Stepwise computational redesign of a minibinder against bacterial ribosomal protein uL24

The target is the large ribosomal subunit protein uL24 from Bacteria, possibly one domain of it, and the binder is an 87-residue minibinder. Structures and binding effects alike come from a structure prediction model and its scoring of the interface; nothing here is measured.

Target sequence: MAARIRRDDTVEVNTGKDRGKRAQVRQVLPREDRVVLHGLNIVKKHRRQQSPTEPSGIIEVEAPLHLSNVAVVCPSCTKAVRVGFKRLEDGRKVRVCRGCGEAID
Starting design: DHYIKLSLKEIIPMVKAYRSMAEEMIRNRDKVSIDDVKETEEQIKAFSEIAEDFRHIDPELIERLLKELEELREMLRELIKELEKNQ

Predicted complex (target, then binder):
């Protein structure tokens, strides 16, 4: 799996109601081309009282967001950037910021 | 007022996300925050209630997914008990 976006990355949302907001990646779903972000892309549902011990209220769930709608925030330059890859001398492949050139990993 | 409506096509990816998160927490039980496990269990409960709204569209699929979600919640509740014992 060639992962442009990984768990615990900071990303910036580039479309929709959360456009411009940043969050950490909670989970990557590579087969679905989606990610789940901490605290963004929230689905809300009004919960009616279902029992005396479960009062009414608002349910909030973090819904998956398509990868095309997010960009990695480079930790070095703090901008939402495109990700490149380069091979280190020991053979490892690392992500690099196409904006500032620093390694992201 | 700022929310996203969920569609049926998003139900399966969410179940897969919850499975992956639960499995990761169990694999890393010695490093995981009990509050994060509790939050995830509550998110799965909330999502199950949302998924119920889709039962009329595909009853057999939703029933299978709800069963899986309940199994994940049971796993997380057991992890919570284990972590509380270590406090």
């Amino acid at each position: 799996m060639a992962a442009r976006i990984r768990r615990d990355d900071t990303v910036e949302v580039n479309t929709g109601k959360d456009r411009g907001k940043r969050a950490q990646v909670r989970q990557v779903l590579p087969r679905e081309d989606r990610v789940v972000l901490h605290g963004l892309n929230i689905v809300k549902k009004h919960r009616r009282q279902q029992s005396p011990t479960e009062p009414s209220g608002i349910i909030e769930v973090e819904a998956p967001l398509h990868l095309s709608n997010v960009a990695v925030v480079c930790p070095s330059c703090t901008k939402a950037v495109r990700v490149g890859f380069k091979r280190l001398e020991d053979g490892r492949k690392v992500r690099v910021c196409r904006g500032c050139g620093e390694a992201i990993d | 007022d700022h929310y996203i409506k969920l569609s049926l096509k998003e139900i399966i990816p969410m179940v897969k996300a919850y499975r992956s998160m639960a499995e990761e927490m169990i694999r890393n039980r010695d490093k995981v925050s009990i509050d994060d496990v509790k939050e995830t269990e509550e998110q799965i409960k909330a999502f199950s209630e949302i998924a119920e709204d889709f039962r009329h569209i595909d009853p057999e699929l939703i029933e299978r997914l709800l069963k899986e979600l309940e199994e994940l919640r049971e796993m997380l509740r057991e992890l919570i008990k284990e972590l509380e014992k270590n406090q």

In the predicted complex, the binder meets the target through its N-terminal loop and two helices. In the loop, the backbone of Y3 hydrogen-bonds to target K17 while its ring rests on K44, I4 pairs backbone to backbone with I42 and covers N41 and V43, and L6 also sits on V43. On helix 1, M14 lies against A63 and P64, and M21 against Q27. Helix 2 is mostly polar: E39 forms a salt bridge with R26 but sits near the like-charged E62, Q43 hydrogen-bonds to the backbone of E62, and K45, E49 and D53 form salt bridges with E54, R47 and K45 of the target, respectively. I50 adds a greasy contact with K45 and V61. This design is the first lead, and each variant below is compared with the lead current at the time.

For E24Q + E39R, the model expects binding to rise. In helix 1, E24 has no steady partner, whereas Q24 hydrogen-bonds to target Q27 and to the backbone of V28. In helix 2, R39 exchanges the salt bridge with R26 for one with E62, and now R26 is the like-charged neighbor. Binder E23 also gains a salt bridge with R31. A plausible reason is that an uncharged amide suits the polar surface around Q27, but the two edits are not separated. Both are carried forward.

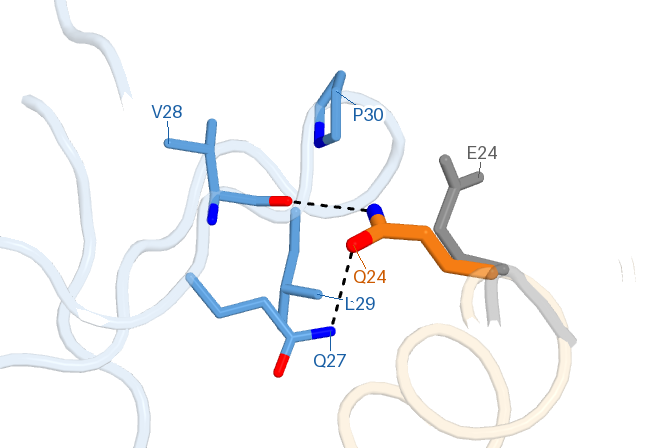
Close-up of E24Q near target residues Q27, V28, L29 and P30, with the old side chain in gray, the new one in orange and the target in blue. The close-ups each come from a single predicted structure, whose polar contacts are dashed; only those that persist from model to model count as bonds in the text.

In terms of predicted binding, M21F + A46I is a large step backward from the current lead. M21, on helix 1, covers Q27, L29 and V36 of the target; A46, on helix 2, only grazes I59, E60 and V61. The variant's predicted placement is too uncertain to show what either new side chain does. Both edits add bulk, which may be hard to fit, but neither can be blamed alone. The lead stays as it is.

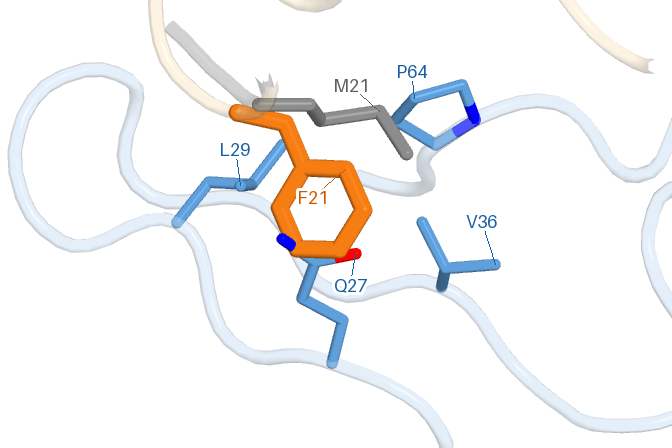
Close-up of M21F, with the variant laid onto the earlier design's pose, near target residues Q27, L29, V36 and P64.

Per the run, K16Y appears to compromise binding. K16 sits on helix 1 with only light contact to target E32, and Y16 touches the same residue just as lightly. Elsewhere, binder E23 loses its salt bridge with R31, although R27 is also no longer crowded against that same arginine. The likely cost is the lost positive charge beside acidic E32, since tyrosine is neutral. The edit is dropped.

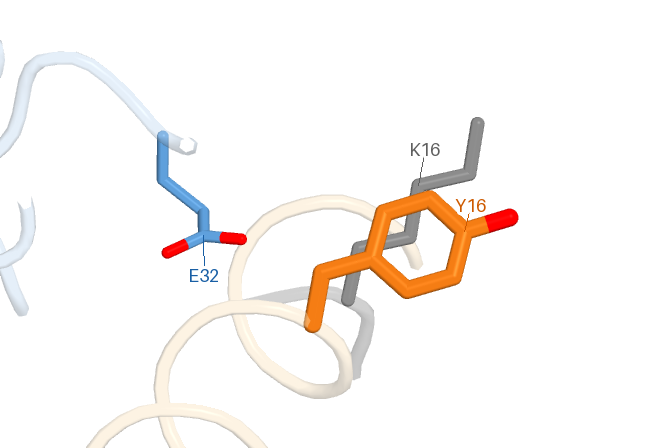
Close-up of K16Y beside target residue E32.

Here's the takeaway for D1E + S20H: predicted binding deteriorates. D1, at the start of the loop, has slight contact with K44, and S20, on helix 1, rests on E32. The model does not settle on a reliable pose for the variant, so the new contacts cannot be read. D1E keeps the negative charge, while S20H puts a larger side chain where a small one fits; the size change may matter, but the pair leaves this open. The lead is unchanged.

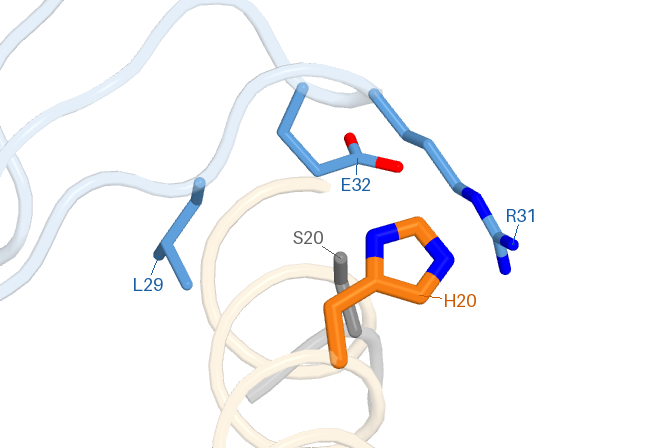
Close-up of S20H near target residues L29, R31 and E32.

For E49K, the model expects binding to fall. On helix 2, E49 holds target R47 through a salt bridge and also lies on I59. No trustworthy pose emerges for K49, but the chemistry offers a simple inference: a lysine here brings positive charge toward an arginine, replacing attraction with repulsion. The glutamate is kept.

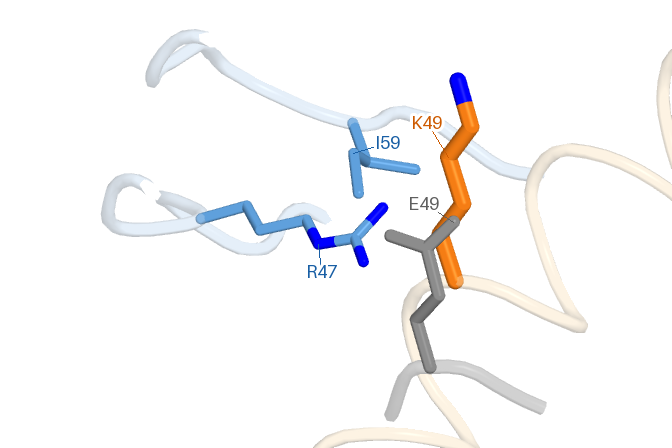
Close-up of E49K near target residues R47 and I59.

In terms of predicted binding, M14I + I57R is an improvement over the current lead. M14, on helix 1, covers A63 and P64, and the shorter I14 touches them only lightly. Position 57, on helix 2, has no steady target contact before or after. The gains appear elsewhere: Y3 settles on E60, F47 on V61 and E49 on K45. The contacts at the edited positions do not explain the result, and the edits are not separated. Both join the lead.

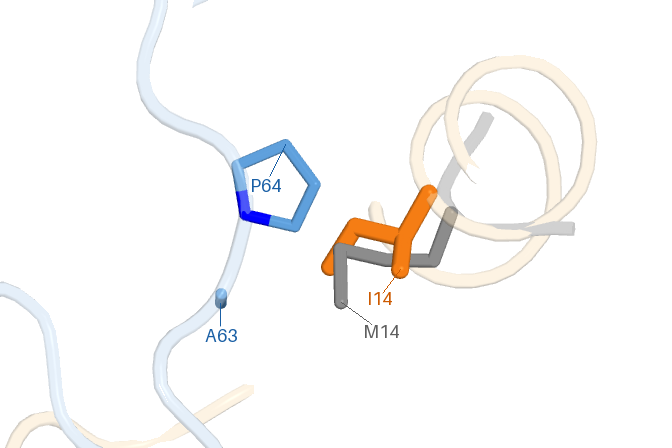
Close-up of M14I near target residues A63 and P64.

Per the run, I4E appears to compromise binding. In the lead, the I4 side chain covers N41 and V43 while its backbone pairs with that of I42. E4 turns to K17 instead, lying against it and forming a salt bridge, and the contacts with N41, V43 and I42 go. Y3 also loses its hold on E60, and E49 its contact with K45. The new charge pair apparently does not repay the loss of a greasy side chain beside V43. I4 stays.

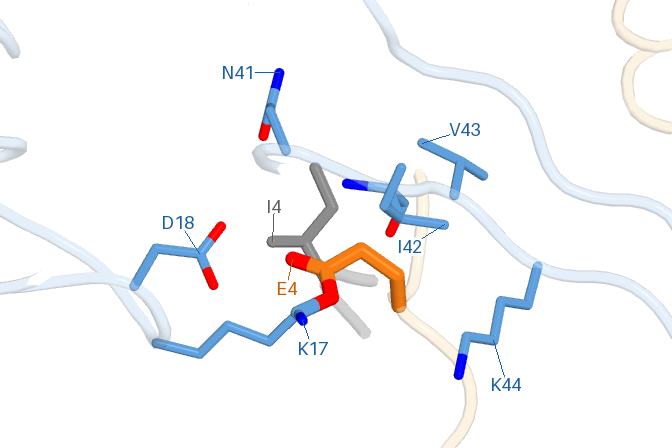
Close-up of I4E near target residues K17, D18, N41, I42, V43 and K44.

Here's the takeaway for D1Q + E49Y: predicted binding holds steady. In the loop, Q1 gains a contact with I42 that D1 lacks. On helix 2, Y49 gives up the salt bridge with R47 and the contact with K45, but lies against R47 and I59. I50 also loses its contact with K45. An aromatic ring can rest on both an arginine and an isoleucine, which may offset the missing charge, though Q1 could contribute too. With no predicted gain, neither edit is carried forward.

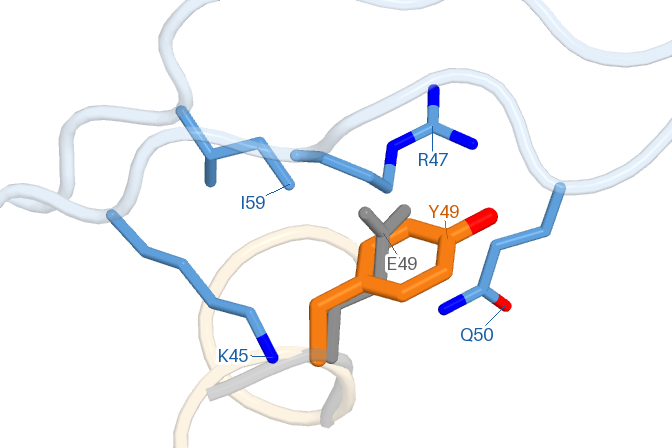
Close-up of E49Y near target residues K45, R47, Q50 and I59.

For H2F + I4Y, the model expects binding to fall. H2 skims D18, K21 and I42 in the lead, and F2 only skims K17. Y4 loses the contacts with N41 and V43 and the backbone pairing with I42, keeping a faint touch on K44. Y3 also lets go of E60, and L6 of V43. Tyrosine may simply be too large for the place I4 fills, although H2F changes at the same time. The lead keeps both original residues.

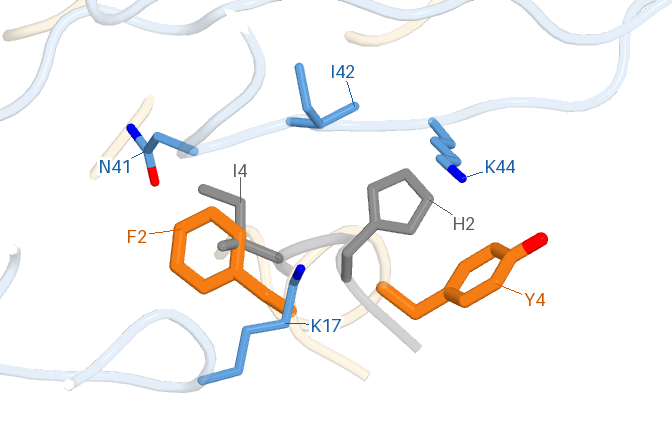
Close-up of H2F and I4Y, with the old binder laid onto the new pose, near target residues K17, N41, I42 and K44.

In terms of predicted binding, M21D + D36A is a large step backward from the current lead. M21 covers Q27, L29 and V36, and D36, at the start of helix 2, forms a salt bridge with R7. The variant has no dependable pose, so its contacts remain unknown. D21 would set a charge against L29 and V36, and A36 cannot pair with R7; either could hurt, and the pair does not say which does. Neither edit is kept.

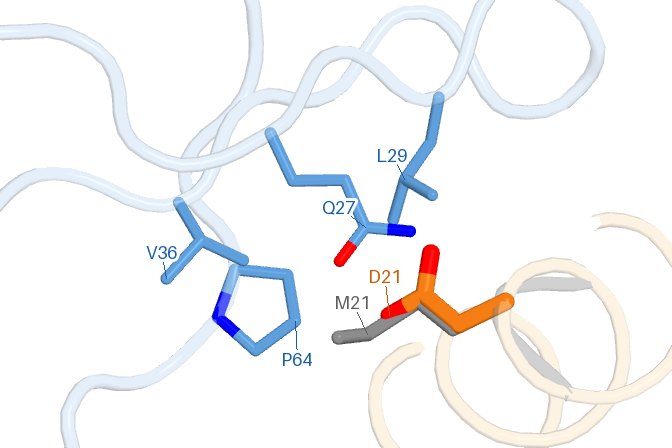
Close-up of M21D, with the variant laid onto the earlier design's pose, near target residues Q27, L29, V36 and P64.

Per the run, E49K + D53Y appears to compromise binding severely. Both positions lie on helix 2, where E49 bridges to R47 and D53 to target K45. The variant's pose is again too doubtful to interpret. The edits remove two acids that face basic target residues, and E49K adds a positive charge as well, so lost charge pairing is the likely reason. How much D53Y contributes is not isolated. The acids remain.

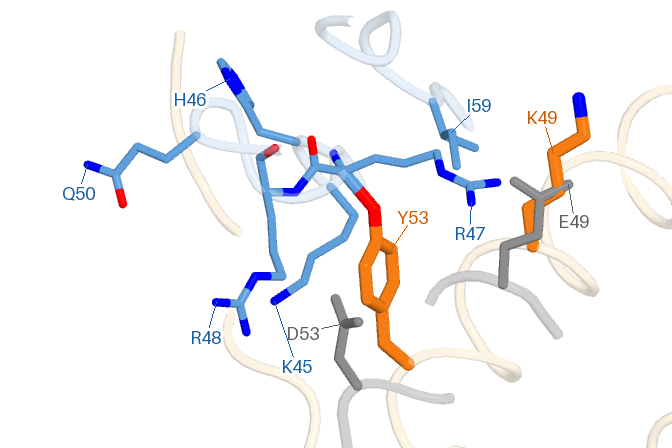
Close-up of E49K and D53Y near target residues K45, H46, R47, R48, Q50 and I59.

Here's the takeaway for I4A + S20M: predicted binding deteriorates sharply. A4 keeps the backbone pairing with I42 but no longer covers N41 and V43. On helix 1, M20 leaves E32 and lies on L29 instead. Q43 also loses its hydrogen bond to the backbone of E60. Alanine is probably too small to cover V43, but S20M may share the blame. The lead stands.

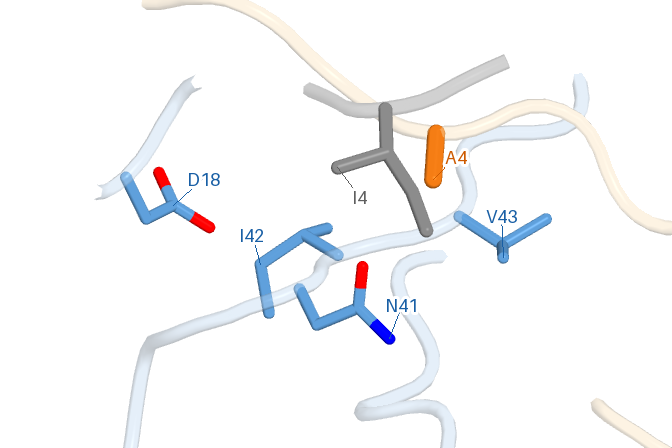
Close-up of I4A near target residues D18, N41, I42 and V43.

For M21E + T40S, the model expects binding to hold. E21 keeps contact with L29 but leaves Q27 and V36, and S40 gives up the faint touch that T40 has on Q27. A17 gains a contact with E32, while Q24 loses its hydrogen bond to Q27. The contacts do not explain why losing so much of the methionine's coverage costs nothing in the prediction. The lead is retained.

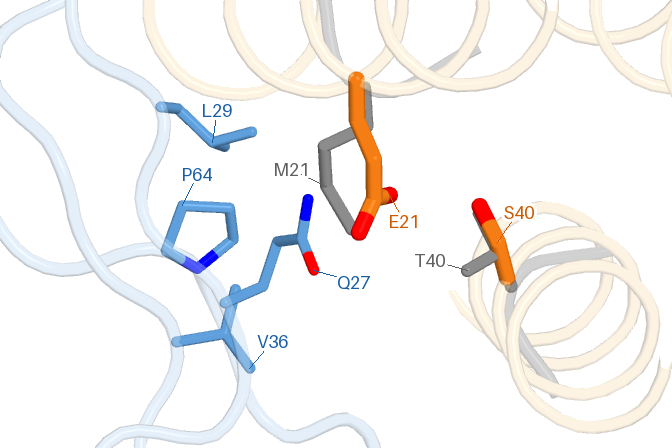
Close-up of M21E and T40S near target residues Q27, L29, V36 and P64.

In terms of predicted binding, A46V + E49A is a large step backward from the current lead. V46 gains firm contact with I59, E60 and V61, but A49 loses the salt bridge with R47 and the contact with I59, keeping only K45, partly through its backbone. Q43 also loses its hydrogen bonds to the backbone of E60 and E62, and Q24 its bond to Q27. Alanine cannot pair with R47, which may outweigh the extra greasy contact, but the edits are not separated. Neither is kept.

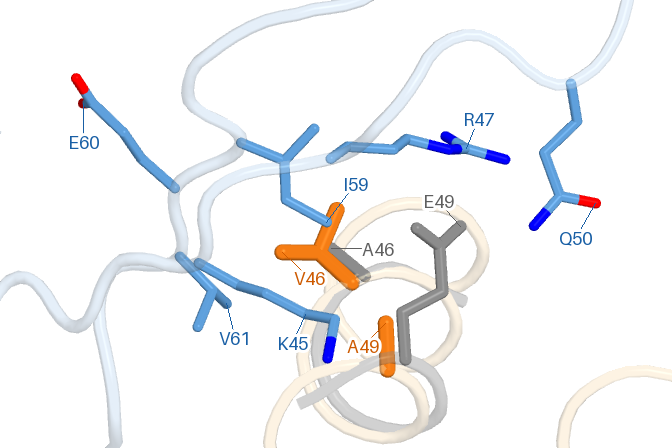
Close-up of A46V and E49A near target residues K45, R47, Q50, I59, E60 and V61.

Per the run, L6M + E49I appears to compromise binding severely. M6 still covers V43. I49 lies on K45, R47 and I59 but has no salt bridge with R47, and around it I4 loses V43 and Q43 loses the backbone of E60. The missing negative charge is a reasonable suspect, since the greasy contacts at position 49 persist, but L6M is not ruled out. The lead does not change.

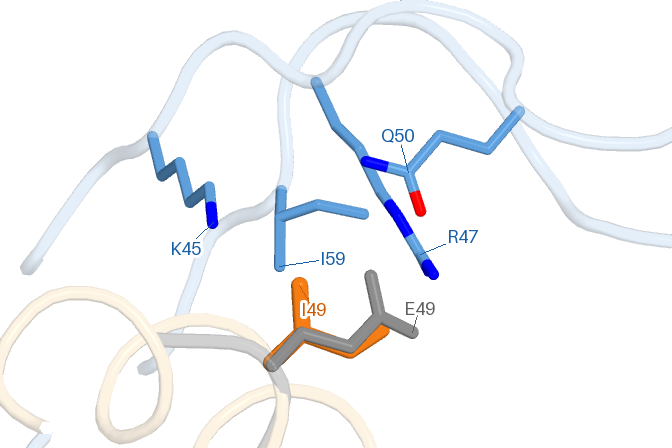
Close-up of E49I near target residues K45, R47, Q50 and I59.

Here's the takeaway for I50Y: predicted binding improves. On helix 2, I50 covers V43, K45 and V61; Y50 keeps the first two and leaves V61. In the loop, the backbones of D1 and Y3 now hydrogen-bond to K17, while E49 loses I59. A broad aromatic side chain may suit the mix of valine and lysine here. As the only edit, I50Y accounts for the predicted gain, and it is carried forward.

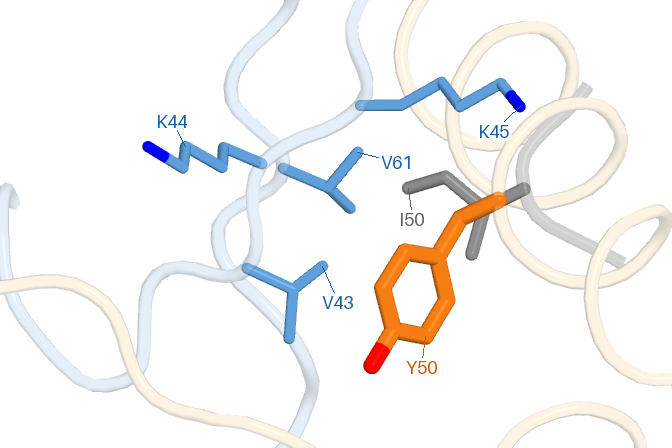
Close-up of I50Y near target residues V43, K44, K45 and V61.

For Y3W + I12E, the model expects binding to rise. W3 keeps everything Y3 does, including the hydrogen bond to E60 and the contacts with I42, K44 and E60, and adds I58. Position 12, on helix 1, has no steady target contact before or after. H2 gains a hydrogen bond to E60, E42 a salt bridge with R47 and K45 a hydrogen bond to Q50, while D36 loses R7. The larger aromatic surface of tryptophan is a likely reason, though I12E is not excluded. Both edits enter the lead.

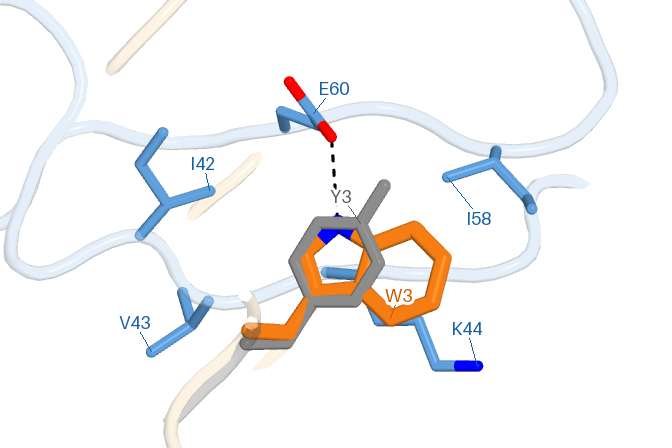
Close-up of Y3W near target residues I42, V43, K44, I58 and E60.

In terms of predicted binding, K45R is a large step backward from the current lead. On helix 2, K45 forms a salt bridge with E54, hydrogen-bonds to Q50 and lies along R47 despite the like charge. R45 keeps only the unfavorable closeness to R47, and E49 loses its own hydrogen bond to Q50. The charge is unchanged, so the bulkier arginine head probably fits less well. The lysine stays.

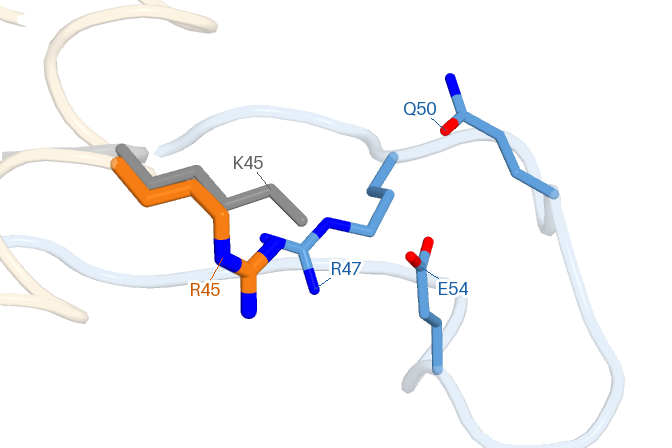
Close-up of K45R near target residues R47, Q50 and E54.

Per the run, I4L appears to compromise binding severely. L4 retains the contacts with N41 and V43 and the backbone pairing with I42. The losses are next door: the backbones of D1 and W3 release K17, and H2 releases E60, even as S20 gains E32 and Y50 gains K45. Leucine matches isoleucine in size but branches differently, which may disturb the loop, although the contacts at position 4 itself do not explain so large a drop. I4 is kept.

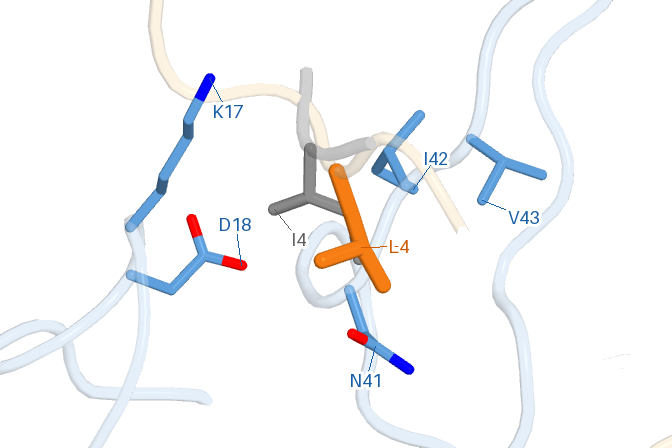
Close-up of I4L near target residues K17, D18, N41, I42 and V43.

The best design overall is therefore the lead carrying E24Q, E39R, M14I, I57R, I50Y, Y3W and I12E, and its predicted binding is far better than that of the starting design.

Final design: DHWIKLSLKEIEPIVKAYRSMAEQMIRNRDKVSIDDVKRTEEQIKAFSEYAEDFRHRDPELIERLLKELEELREMLRELIKELEKNQ

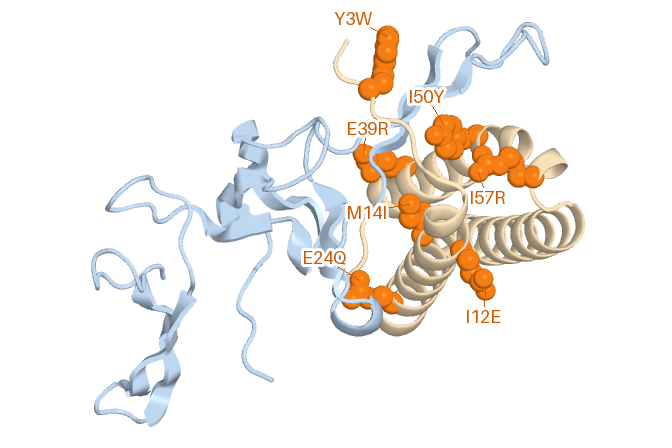
The whole final complex, with the target in pale blue, the binder in pale orange and the side chains that differ from the start as orange spheres.

Taken together, the predictions favor a binder that lays a snug, greasy loop along the target's I42 to K44 strand and surrounds it with well-matched charges. Position 4 wants isoleucine: glutamate and leucine each lower predicted binding alone, and alanine and tyrosine do so in pairs. Position 3 favors a large aromatic, with tryptophan ahead of tyrosine, though that gain comes together with I12E. Position 50 favors tyrosine over isoleucine, the clearest single gain.

Charge needs equal care. Near R47, position 49 favors glutamate: lysine is predicted to be worse by itself, and alanine and isoleucine appear only in losing pairs, while tyrosine, paired with D1Q, holds level. Position 45 wants lysine, within reach of Q50 and E54, and not arginine. Lysine is also preferred to tyrosine at position 16, near E32. Glutamine at 24 and arginine at 39, facing Q27 and E62, look favorable as a pair. Position 21 is less settled: phenylalanine and aspartate occur in strongly losing pairs, yet glutamate occurs in a neutral one. What to avoid, then, is positive charge facing R47, a charged or poorly shaped residue in place of I4, and the assumption that a similar side chain, or one more contact, must be an improvement.